Student: Which surface does the binder cover on this target, a plastocyanin-like domain-containing protein from Sistotremastrum?

Tutor: Mostly the exposed edge of a sheet. The 93-residue minibinder pairs its first strand with a target strand and lays its first helix alongside, over a mix of hydrophobic and acidic side chains. All structures and effects here come from computation, not experiment.

Student: The target sequence is: MPSLTTAYEVLLEVTNDTSDPITVEILREGIVWNSGPVILLRPHEGLTLILEAGSTYKYTFKNTNARVANVKVRSWRDLNLGVMDVFPSTMPSRMPGIGAVTVQPVEGVTINYIHRDVRSCPPS

The starting binder is: DEEEERLERIIDRIIERVERSLREGKEVRIIVPLDEDEDEELSILIRFPEGGRYLILIFINNDGEFEVFRFRARSIEEIRAILEEVLRLLRRR

Structure prediction before any mutation:
């Protein structure tokens, strides 16, 4: 059987299914200080990302409680991601002093939560 | 040539997504990363017809240099033509 490997695009549908606004920032490899464009996603608004299937993409989600989530996407299928999947209502408002928590709410999406405690960079 | 095929596929996916949103009566906001190193990015906002025309805002971010284009369109076919023209401009750098 011949290989039918063909480059194609998938959609990542991001929907703010919460009552609070959030921001989405696209992470740029090798750019440390670039604040980049920031997309405000008001309640019930949606954002569609058109991505190459199998490629890796990284985004930063920030909510009104100063929570920051790094969202890594690599998929061969269209995906739906709600803000509730990124910031569940049951999530503690303050993460414990552990450096990172990783979850996979749907196949193809990996989320790393960033702890904002300055003690994660202790003085030496 | 391979890049041209990719851009055509991207336009097809944009148009399919736009058609769906317009049938649902919803605004469309689409982001297309054009470079995996993320030097170039296309952001498209299409709002519902205002006076019988779609308002299309296209934002291009090239390594922090931001450019905005504003268009009006009467149909999906005109939206496609606009996208094709913008993407041709991006290829010329």
């Amino acid at each position: 059987m011949p290989s039918l490997t063909t480059a194609y695009e998938v959609l990542l549908e991001v929907t703010n299914d919460t009552s609070d606004p959030i921001t989405v920032e696209i992470l740029r490899e090798g750019i440390v200080w670039n604040s980049g464009p920031v997309i405000l996603l008001r309640p019930h608004e949606g954002l569609t990302l058109i991505l190459e299937a199998g490629s890796t993409y990284k985004y930063t989600f920030k909510n009104t409680n100063a929570r920051v989530a790094n969202v890594k996407v690599r998929s061969w299928r269209d995906l739906n991601l709600g803000v509730m999947d990124v910031f569940p209502s049951t999530m503690p408002s303050r993460m414990p002093g552990i450096g990172a928590v990783t979850v996979q709410p749907v196949e193809g999406v990996t989320i790393n939560y960033i702890h904002r405690d300055v003690r994660s960079c202790p003085p030496s | 040539d391979e890049e041209e095929e990719r851009l055509e596929r991207i336009i097809d996916r944009i148009i399919e997504r736009v058609e769906r949103s317009l049938r649902e009566g919803k605004e469309v906001r689409i982001i297309v990363p054009l470079d995996e190193d993320e030097d170039e990015e296309l952001s498209i906002l299409i709002r519902f017809p205002e006076g019988g025309r779609y308002l299309i805002l296209i934002f291009i971010n090239n390594d922090g240099e931001f450019e905005v284009f504003r268009f009006r369109a009467r149909s999906i076919e005109e939206i496609r033509a606009i996208l094709e023209e913008v993407l041709r401009l991006l290829r010329r750098r």

Each round modifies the incumbent, the best design so far. We begin with I14->T/R17->K/I30->V. Binder I14 in the helix and I30 in the strand both rest on target I50, while binder R17 contacts target L11, E13 and T48. What happens to binding?

Tutor: It probably deteriorates sharply. T14 hardly reaches target I50, though V30 still does. K17 keeps the salt bridge to target E13 and the hydrogen bond to T48 but leaves L11. Thinner hydrophobic cover may be responsible, although the replacements can't be separated here.

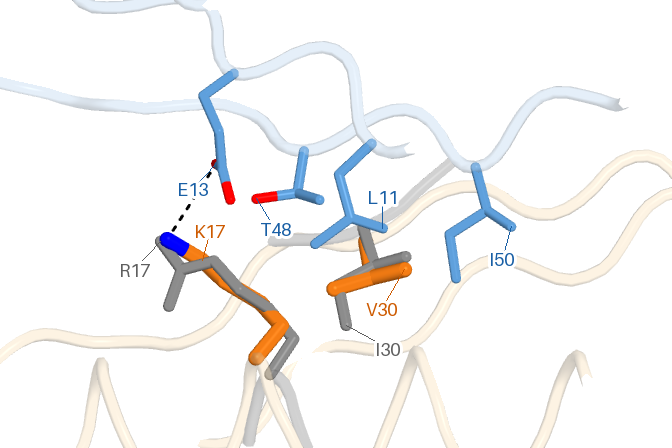
R17->K and I30->V near target L11, E13, T48 and I50, with old side chains gray, new ones orange and target residues blue. In every panel, a dashed line is a polar contact in that particular model; the text follows the consensus of the predictions, so the two can differ.

Student: Next is R6->K/R9->Y/P33->M/E38->K. In the binder's helix, R6 grazes target E9, while R9 salt-bridges it and hydrogen-bonds to the backbone of target A7. Binder P33 lies against target L51 and Y57, and binder E38 against target R28. Is binding lost?

Tutor: Yes, it is predicted to decline steeply. The binder has no reliable placement, so there are no new contacts to interpret, and any of these replacements could be responsible.

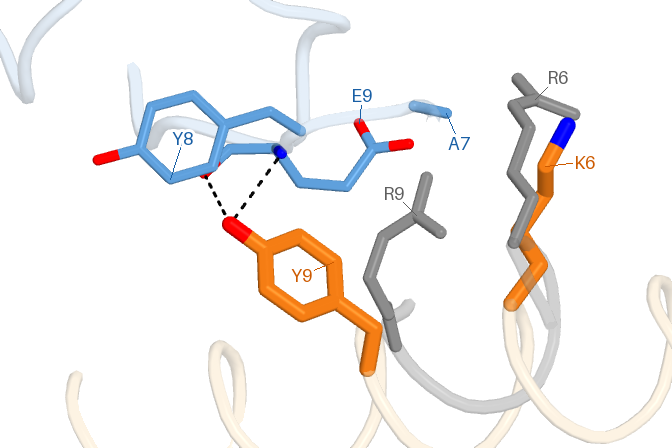
R9->Y and R6->K beside target A7, Y8 and E9.

Student: Would R9->Y alone, at that contact with target A7 and E9, make a stronger or a weaker candidate?

Tutor: Much weaker, it seems, and again no convincing complex emerges. Tyrosine lacks the positive charge to pair with target E9, which suggests that the arginine anchors this end of the helix.

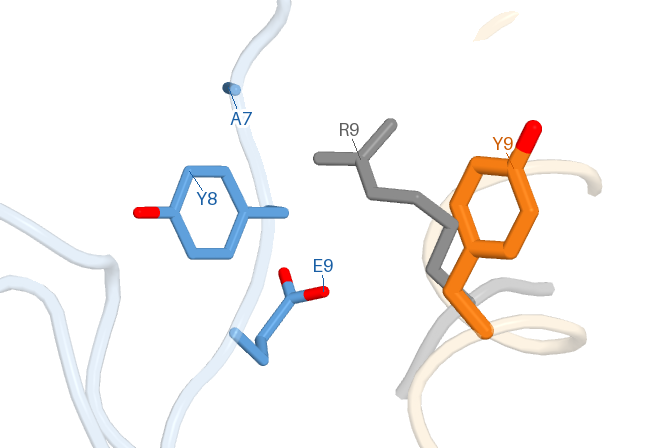
R9->Y with target A7, Y8 and E9.

Student: Binder R6 only brushes target E9. What happens with R6->M?

Tutor: Binding probably deteriorates. Methionine makes the same glancing contact, but binder R9 loses target A7 and binder R13 loses target I50. A positive charge near the acidic patch may help even without a steady salt bridge.

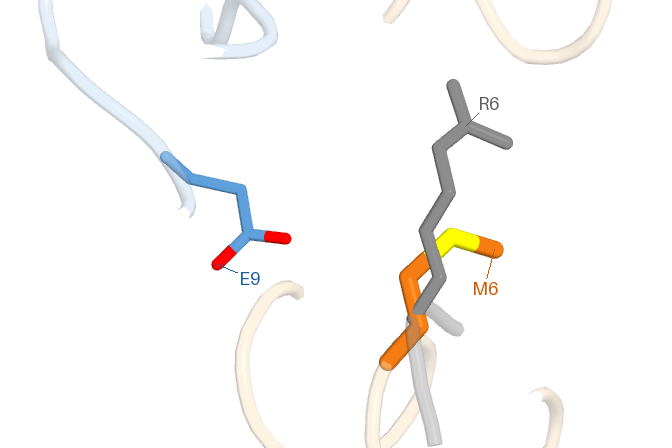
R6->M near target E9.

Student: V32, in the binder's first strand, sits against target I50. Is binding lost with V32->F?

Tutor: Yes, a decline is expected. The ring still meets target I50, and binder I10 now does too, but binder R13, R17 and P33 lose target I50, T48 and L51, respectively. The extra bulk may disturb the surrounding fit.

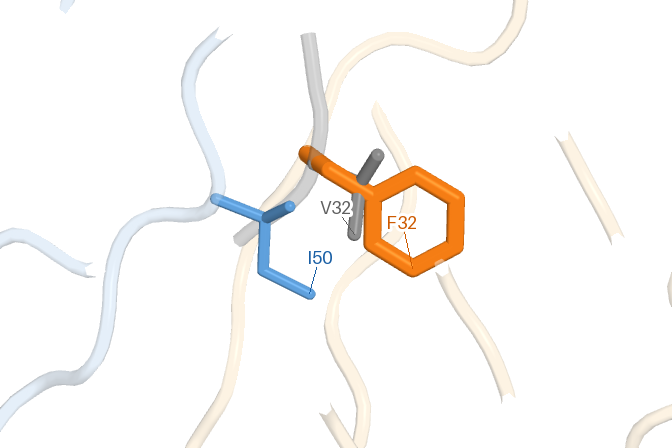
V32->F beside target I50.

Student: F66, in the binder's fourth strand, has no lasting target contact. Would F66->I be stronger or weaker?

Tutor: Stronger, it seems, so this becomes the incumbent. I66 doesn't engage the target either, leaving the gain unexplained by contacts. Isoleucine's branched side chain favors strands and might steady the binder's sheet.

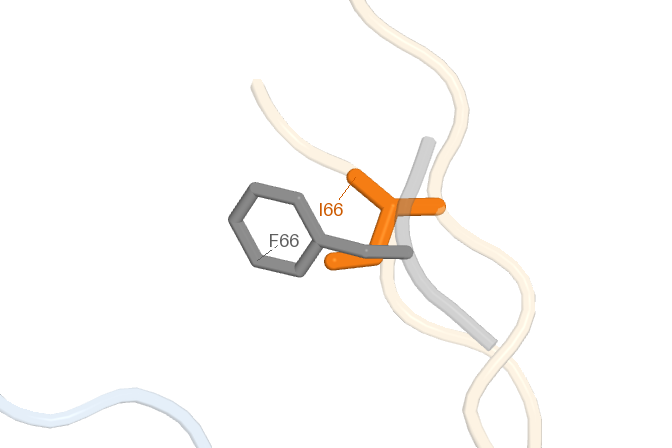
F66->I, with no target residue close enough to draw.

Student: Now V28->L/I31->H/F71->Y. Binder I31 packs against target I39, L47 and L49, and its backbone pairs with target T48 and I50. Binder V28 and F71 have no stable target contacts. What happens?

Tutor: Binding probably improves, and all three are carried forward. H31 keeps the backbone pairing and target L49, trading I39 and L47 for target I26. L28 grazes target T48, and Y71 stays clear. Binder R13, R17 and P33 lose the same contacts as with V32->F, so those losses alone evidently don't decide an outcome. No single replacement can take the credit.

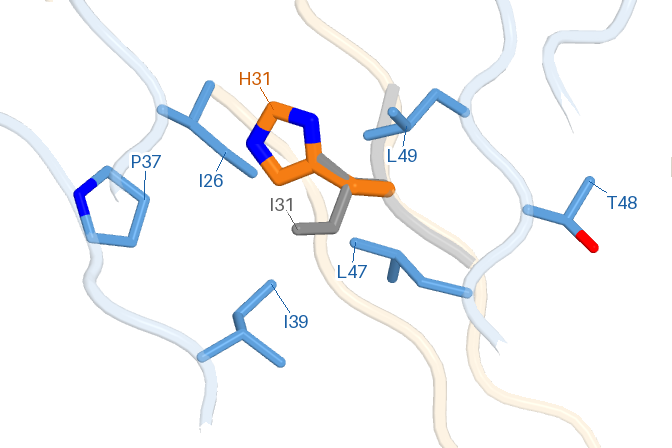
I31->H among target I26, P37, I39, L47, T48 and L49.

Student: N62, in the binder's third strand, makes no regular contact with the target. Is binding lost with N62->S?

Tutor: No, it's preserved in the prediction, and the incumbent stays. Serine makes no contact either, and a close approach between binder E36 and target E29, both acidic, disappears. Either small polar residue seems acceptable here.

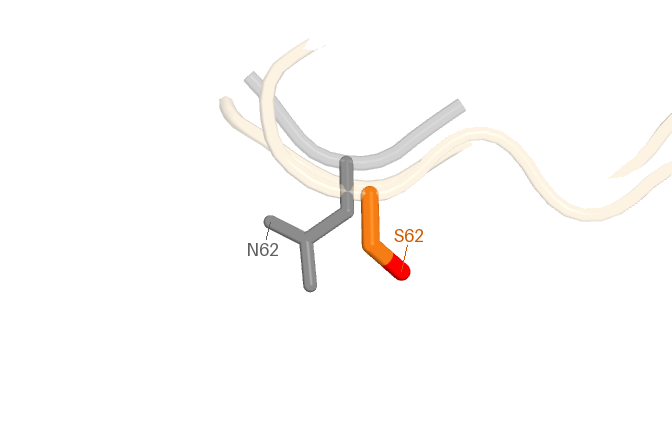
N62->S, with no target residue within drawing range.

Student: I60, in the same binder strand, is also off the interface. Is I60->V stronger or weaker?

Tutor: Neither; it seems equivalent, and it isn't adopted. Valine likewise stays off the target and presumably serves the strand about as well.

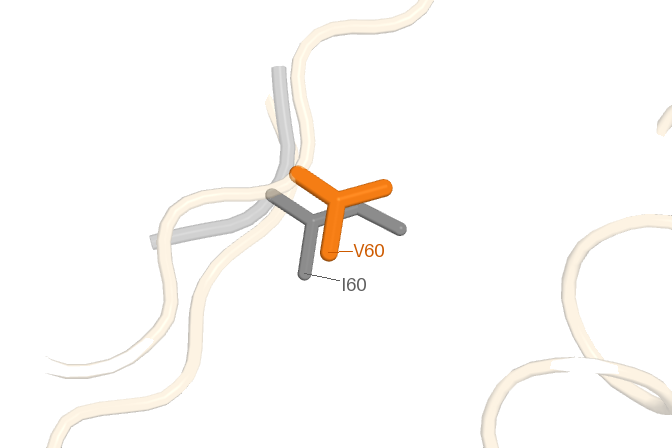
I60->V, with no target residue near enough to show.

Student: Take R29->K/I30->V/E38->R. Strand residue R29 of the binder salt-bridges target E45 and hydrogen-bonds to the backbones of target L40 and T48. Binder I30 meets target I50, while binder E38 now has no steady partner. What happens?

Tutor: Binding probably deteriorates. K29 keeps the arginine's bonds and adds packing on target L47, V30 still meets I50, and R38 finds no partner. Those contacts don't account for the decline.

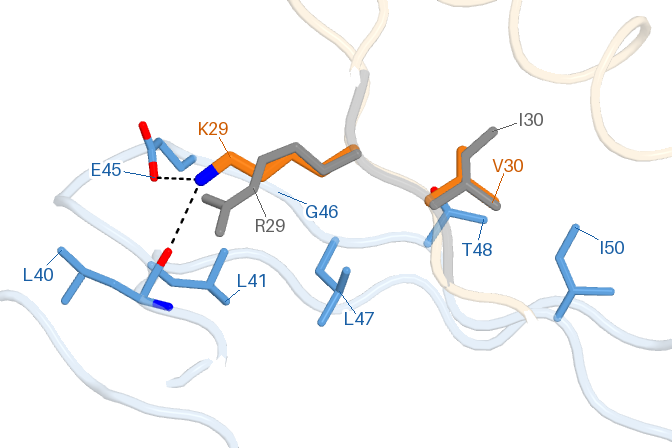
R29->K and I30->V along target L40, E45, L47, T48 and I50.

Student: Is binding lost with R17->Q/R29->K/E85->R? Binder R17 lies on target L11 and salt-bridges E13, binder R29 holds target L40, E45 and T48, and E85, in the binder's second helix, is off the interface.

Tutor: Yes, the modelled binding declines. Q17 packs against target L11 and T48 but cannot form the salt bridge. K29 again keeps its bonds, and R85 doesn't engage. The missing charge opposite target E13 is a plausible cause, though it isn't isolated.

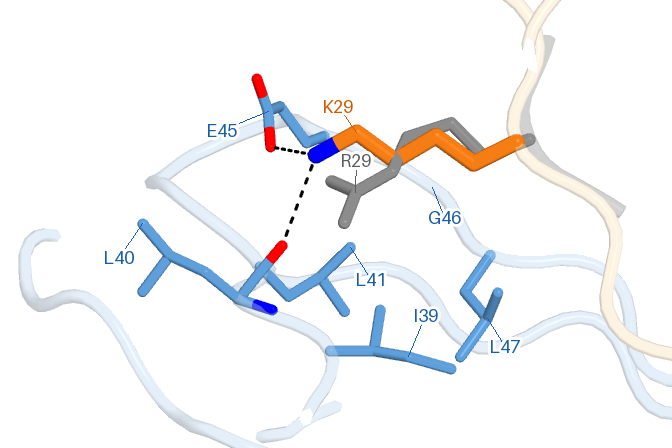
R29->K beside target I39, L40, E45 and L47.

Student: Would I30->V by itself, at the contact with target I50, be stronger or weaker?

Tutor: Weaker, it seems. V30 still touches target I50, but binder I14 no longer does. Removing one methyl group apparently loosens the cluster where the binder's helix and strand meet the target. That may also contribute to the earlier declines involving this replacement.

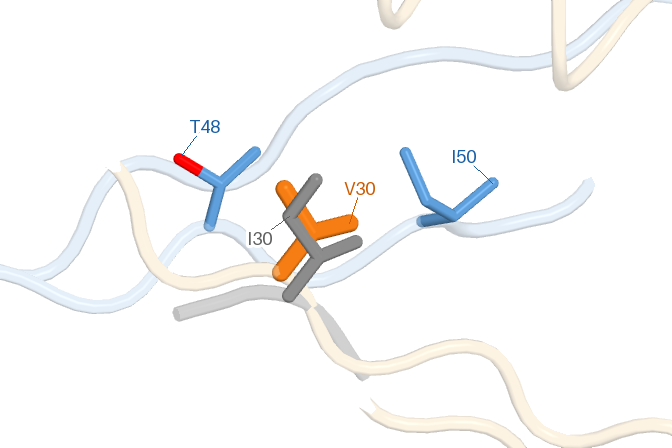
I30->V next to target T48 and I50.

Student: What happens with I14->A/R17->Q/R29->A? These binder residues currently cover target I50, pair with target E13 and pair with target E45, respectively.

Tutor: Binding probably deteriorates severely, with no trustworthy arrangement of the complex. The new side chains can't supply those salt bridges, and alanine offers little hydrophobic cover. Several supports likely fail together.

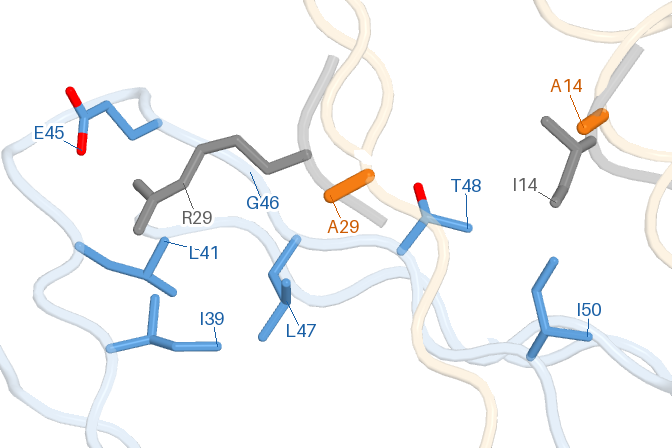
R29->A and I14->A, laid onto the earlier design's pose, with target E45, L47, T48 and I50.

Student: Then comes R29->K/E36->V/I60->V/S75->T. Binder R29 bonds to target L40, E45 and T48, and binder loop residue E36 sits near the like-charged target E29. Binder I60 and S75 are off the interface. Is binding lost?

Tutor: No, a gain is predicted, making this the incumbent. V36 packs against target Y57. K29 keeps its bonds and adds target L47, despite nearing the positive target R42. V60 and T75 stay clear, while binder R13, R17 and H31 reach target I50, T48 and I39, respectively. Swapping repulsion for hydrophobic contact at binder position 36 is an appealing explanation, but that replacement never appears alone.

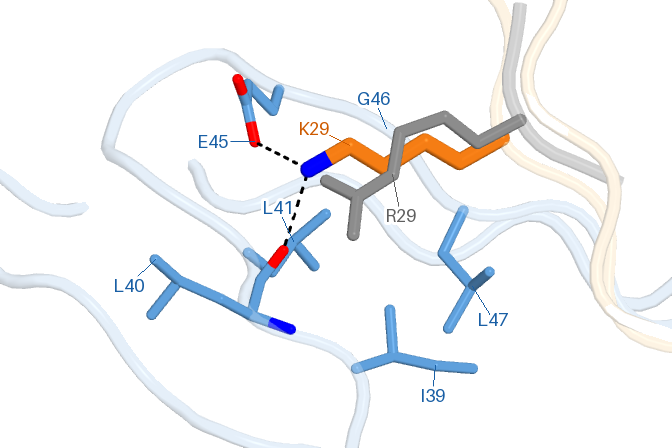
R29->K with target I39, L40, L41, E45, G46 and L47.

Student: Consider R13->Q/R20->L/K29->N/V32->A. Binder R13, R20 and K29 form salt bridges with target D78, E13 and E45, respectively, and binder R13 and V32 touch target I50. Stronger or weaker?

Tutor: Weaker, it seems, and the binder shifts position. Those salt bridges vanish. Q13 and A32 still touch target I50, L20 has no partner, and N29 hydrogen-bonds to the backbone of target G46 instead of L40. New packing by binder L45 and F59 around target P37 apparently can't make up for the losses.

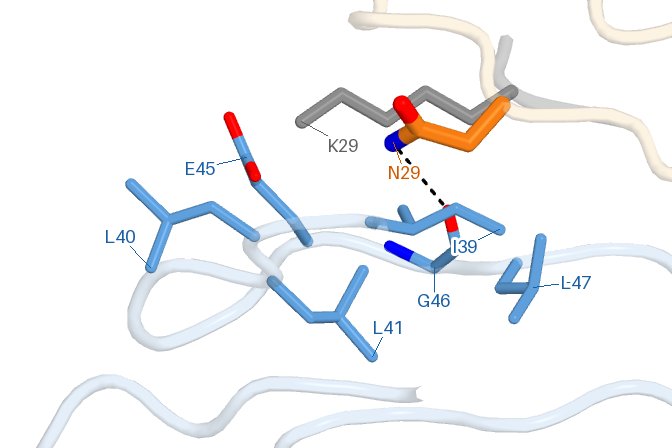
K29->N near target L40, E45, G46 and L47.

Student: What happens with just K29->V, where the binder's lysine reaches target E45, L47 and the L40 backbone?

Tutor: Binding probably deteriorates greatly. Valine keeps the strand pairing and packs against target I39 and L47, but the salt bridge and the hydrogen bond to L40 are gone. Binder V36 also leaves target Y57. This position appears to need a long, positive side chain.

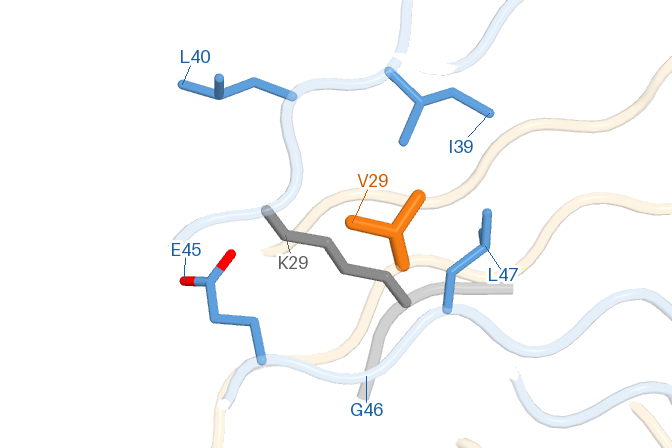
V29 of the K29->V variant beside target I39, L40, E45 and L47.

Student: I44, in the binder's second strand, has no persistent target contact. Is binding lost with I44->L?

Tutor: Yes, and the predicted drop is large. Leucine stays off the target too, yet binder R13 loses target I50, and binder H31 loses target I39 and a hydrogen bond it makes to target Y59 in the incumbent. Different branching may alter the internal packing that positions these residues.

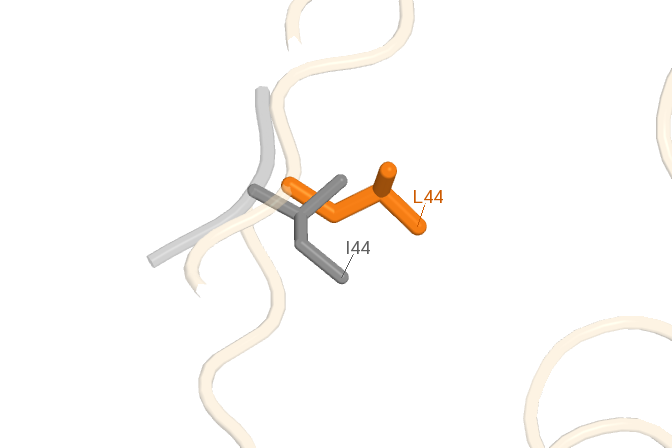
I44->L, with no target residue close enough to appear.

Student: I76, in the binder's second helix, is also away from the interface. Would I76->N be stronger or weaker?

Tutor: Far weaker, it seems. Asparagine makes no target contact, but binder H31 lets go of target Y59, and binder R13 of target I50. A polar residue replacing a hydrophobic one may unsettle the fold behind the binding face.

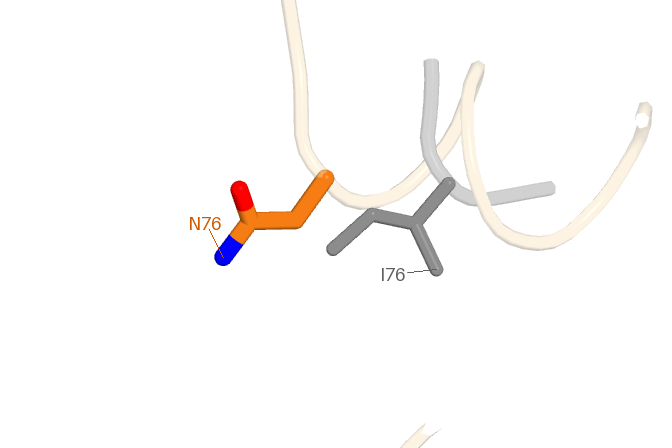
I76->N, with no target residue in range.

Student: What happens with I30->V/D63->R/E85->R? Binder I30 rests on target I50, binder loop residue D63 skims target N34, and binder E85 has no target partner.

Tutor: Binding probably deteriorates. Neither arginine finds a partner. V30 keeps target I50, which gains binder I10 but loses binder R13. The decline fits the result for I30->V alone, though the charge reversals may contribute.

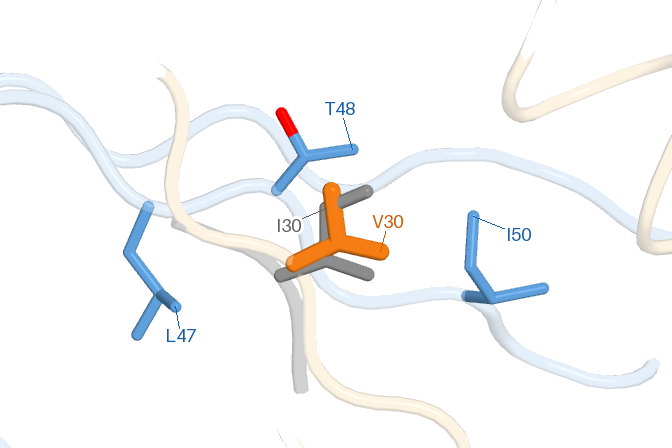
I30->V beside target L47, T48 and I50.

Student: Which design comes out best overall?

Tutor: The one carrying V28->L/R29->K/I31->H/E36->V/I60->V/F66->I/F71->Y/S75->T. It is predicted to bind far better than the starting design, with a confidently modelled interface.

Its sequence is: DEEEERLERIIDRIIERVERSLREGKELKIHVPLDVDEDEELSILIRFPEGGRYLILIFVNNDGEIEVFRYRARTIEEIRAILEEVLRLLRRR

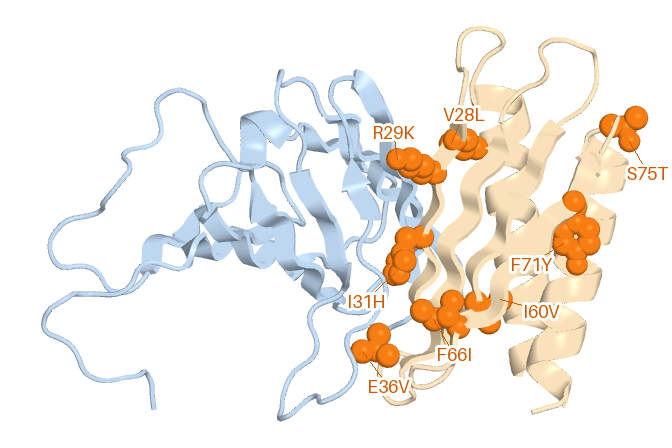
The final complex, with the target pale blue, the binder pale orange and side chains that differ from the start as orange spheres.

Student: So what does this target want from a binder?

Tutor: The predictions favor a strand that pairs with the backbone of target T48 and I50 through binder positions 29 and 31. Around target I50, they favor a closely fitted hydrophobic cluster of binder I14, I30 and V32. Avoid shrinking position 30 to valine or enlarging 32 to phenylalanine.

They also favor long, positive side chains facing the target's acids. The clearest cases are arginine at binder position 9, opposite target E9, and lysine or arginine at 29, reaching target E45 and the L40 backbone. Binder R6 seems to help as well. Binder R13, opposite target D78, and R17 and R20, opposite target E13, fit the pattern, though they change only in combinations.

The best design also sets binder H31 against target I26, I39 and Y59, and binder P33 and V36 against target Y57, with no acid at 36 to repel target E29. The separate value of these contacts is uncertain. Behind the interface, the predictions favor isoleucine at binder positions 44, 66 and 76, so a residue that makes no target contact should not be assumed free to change.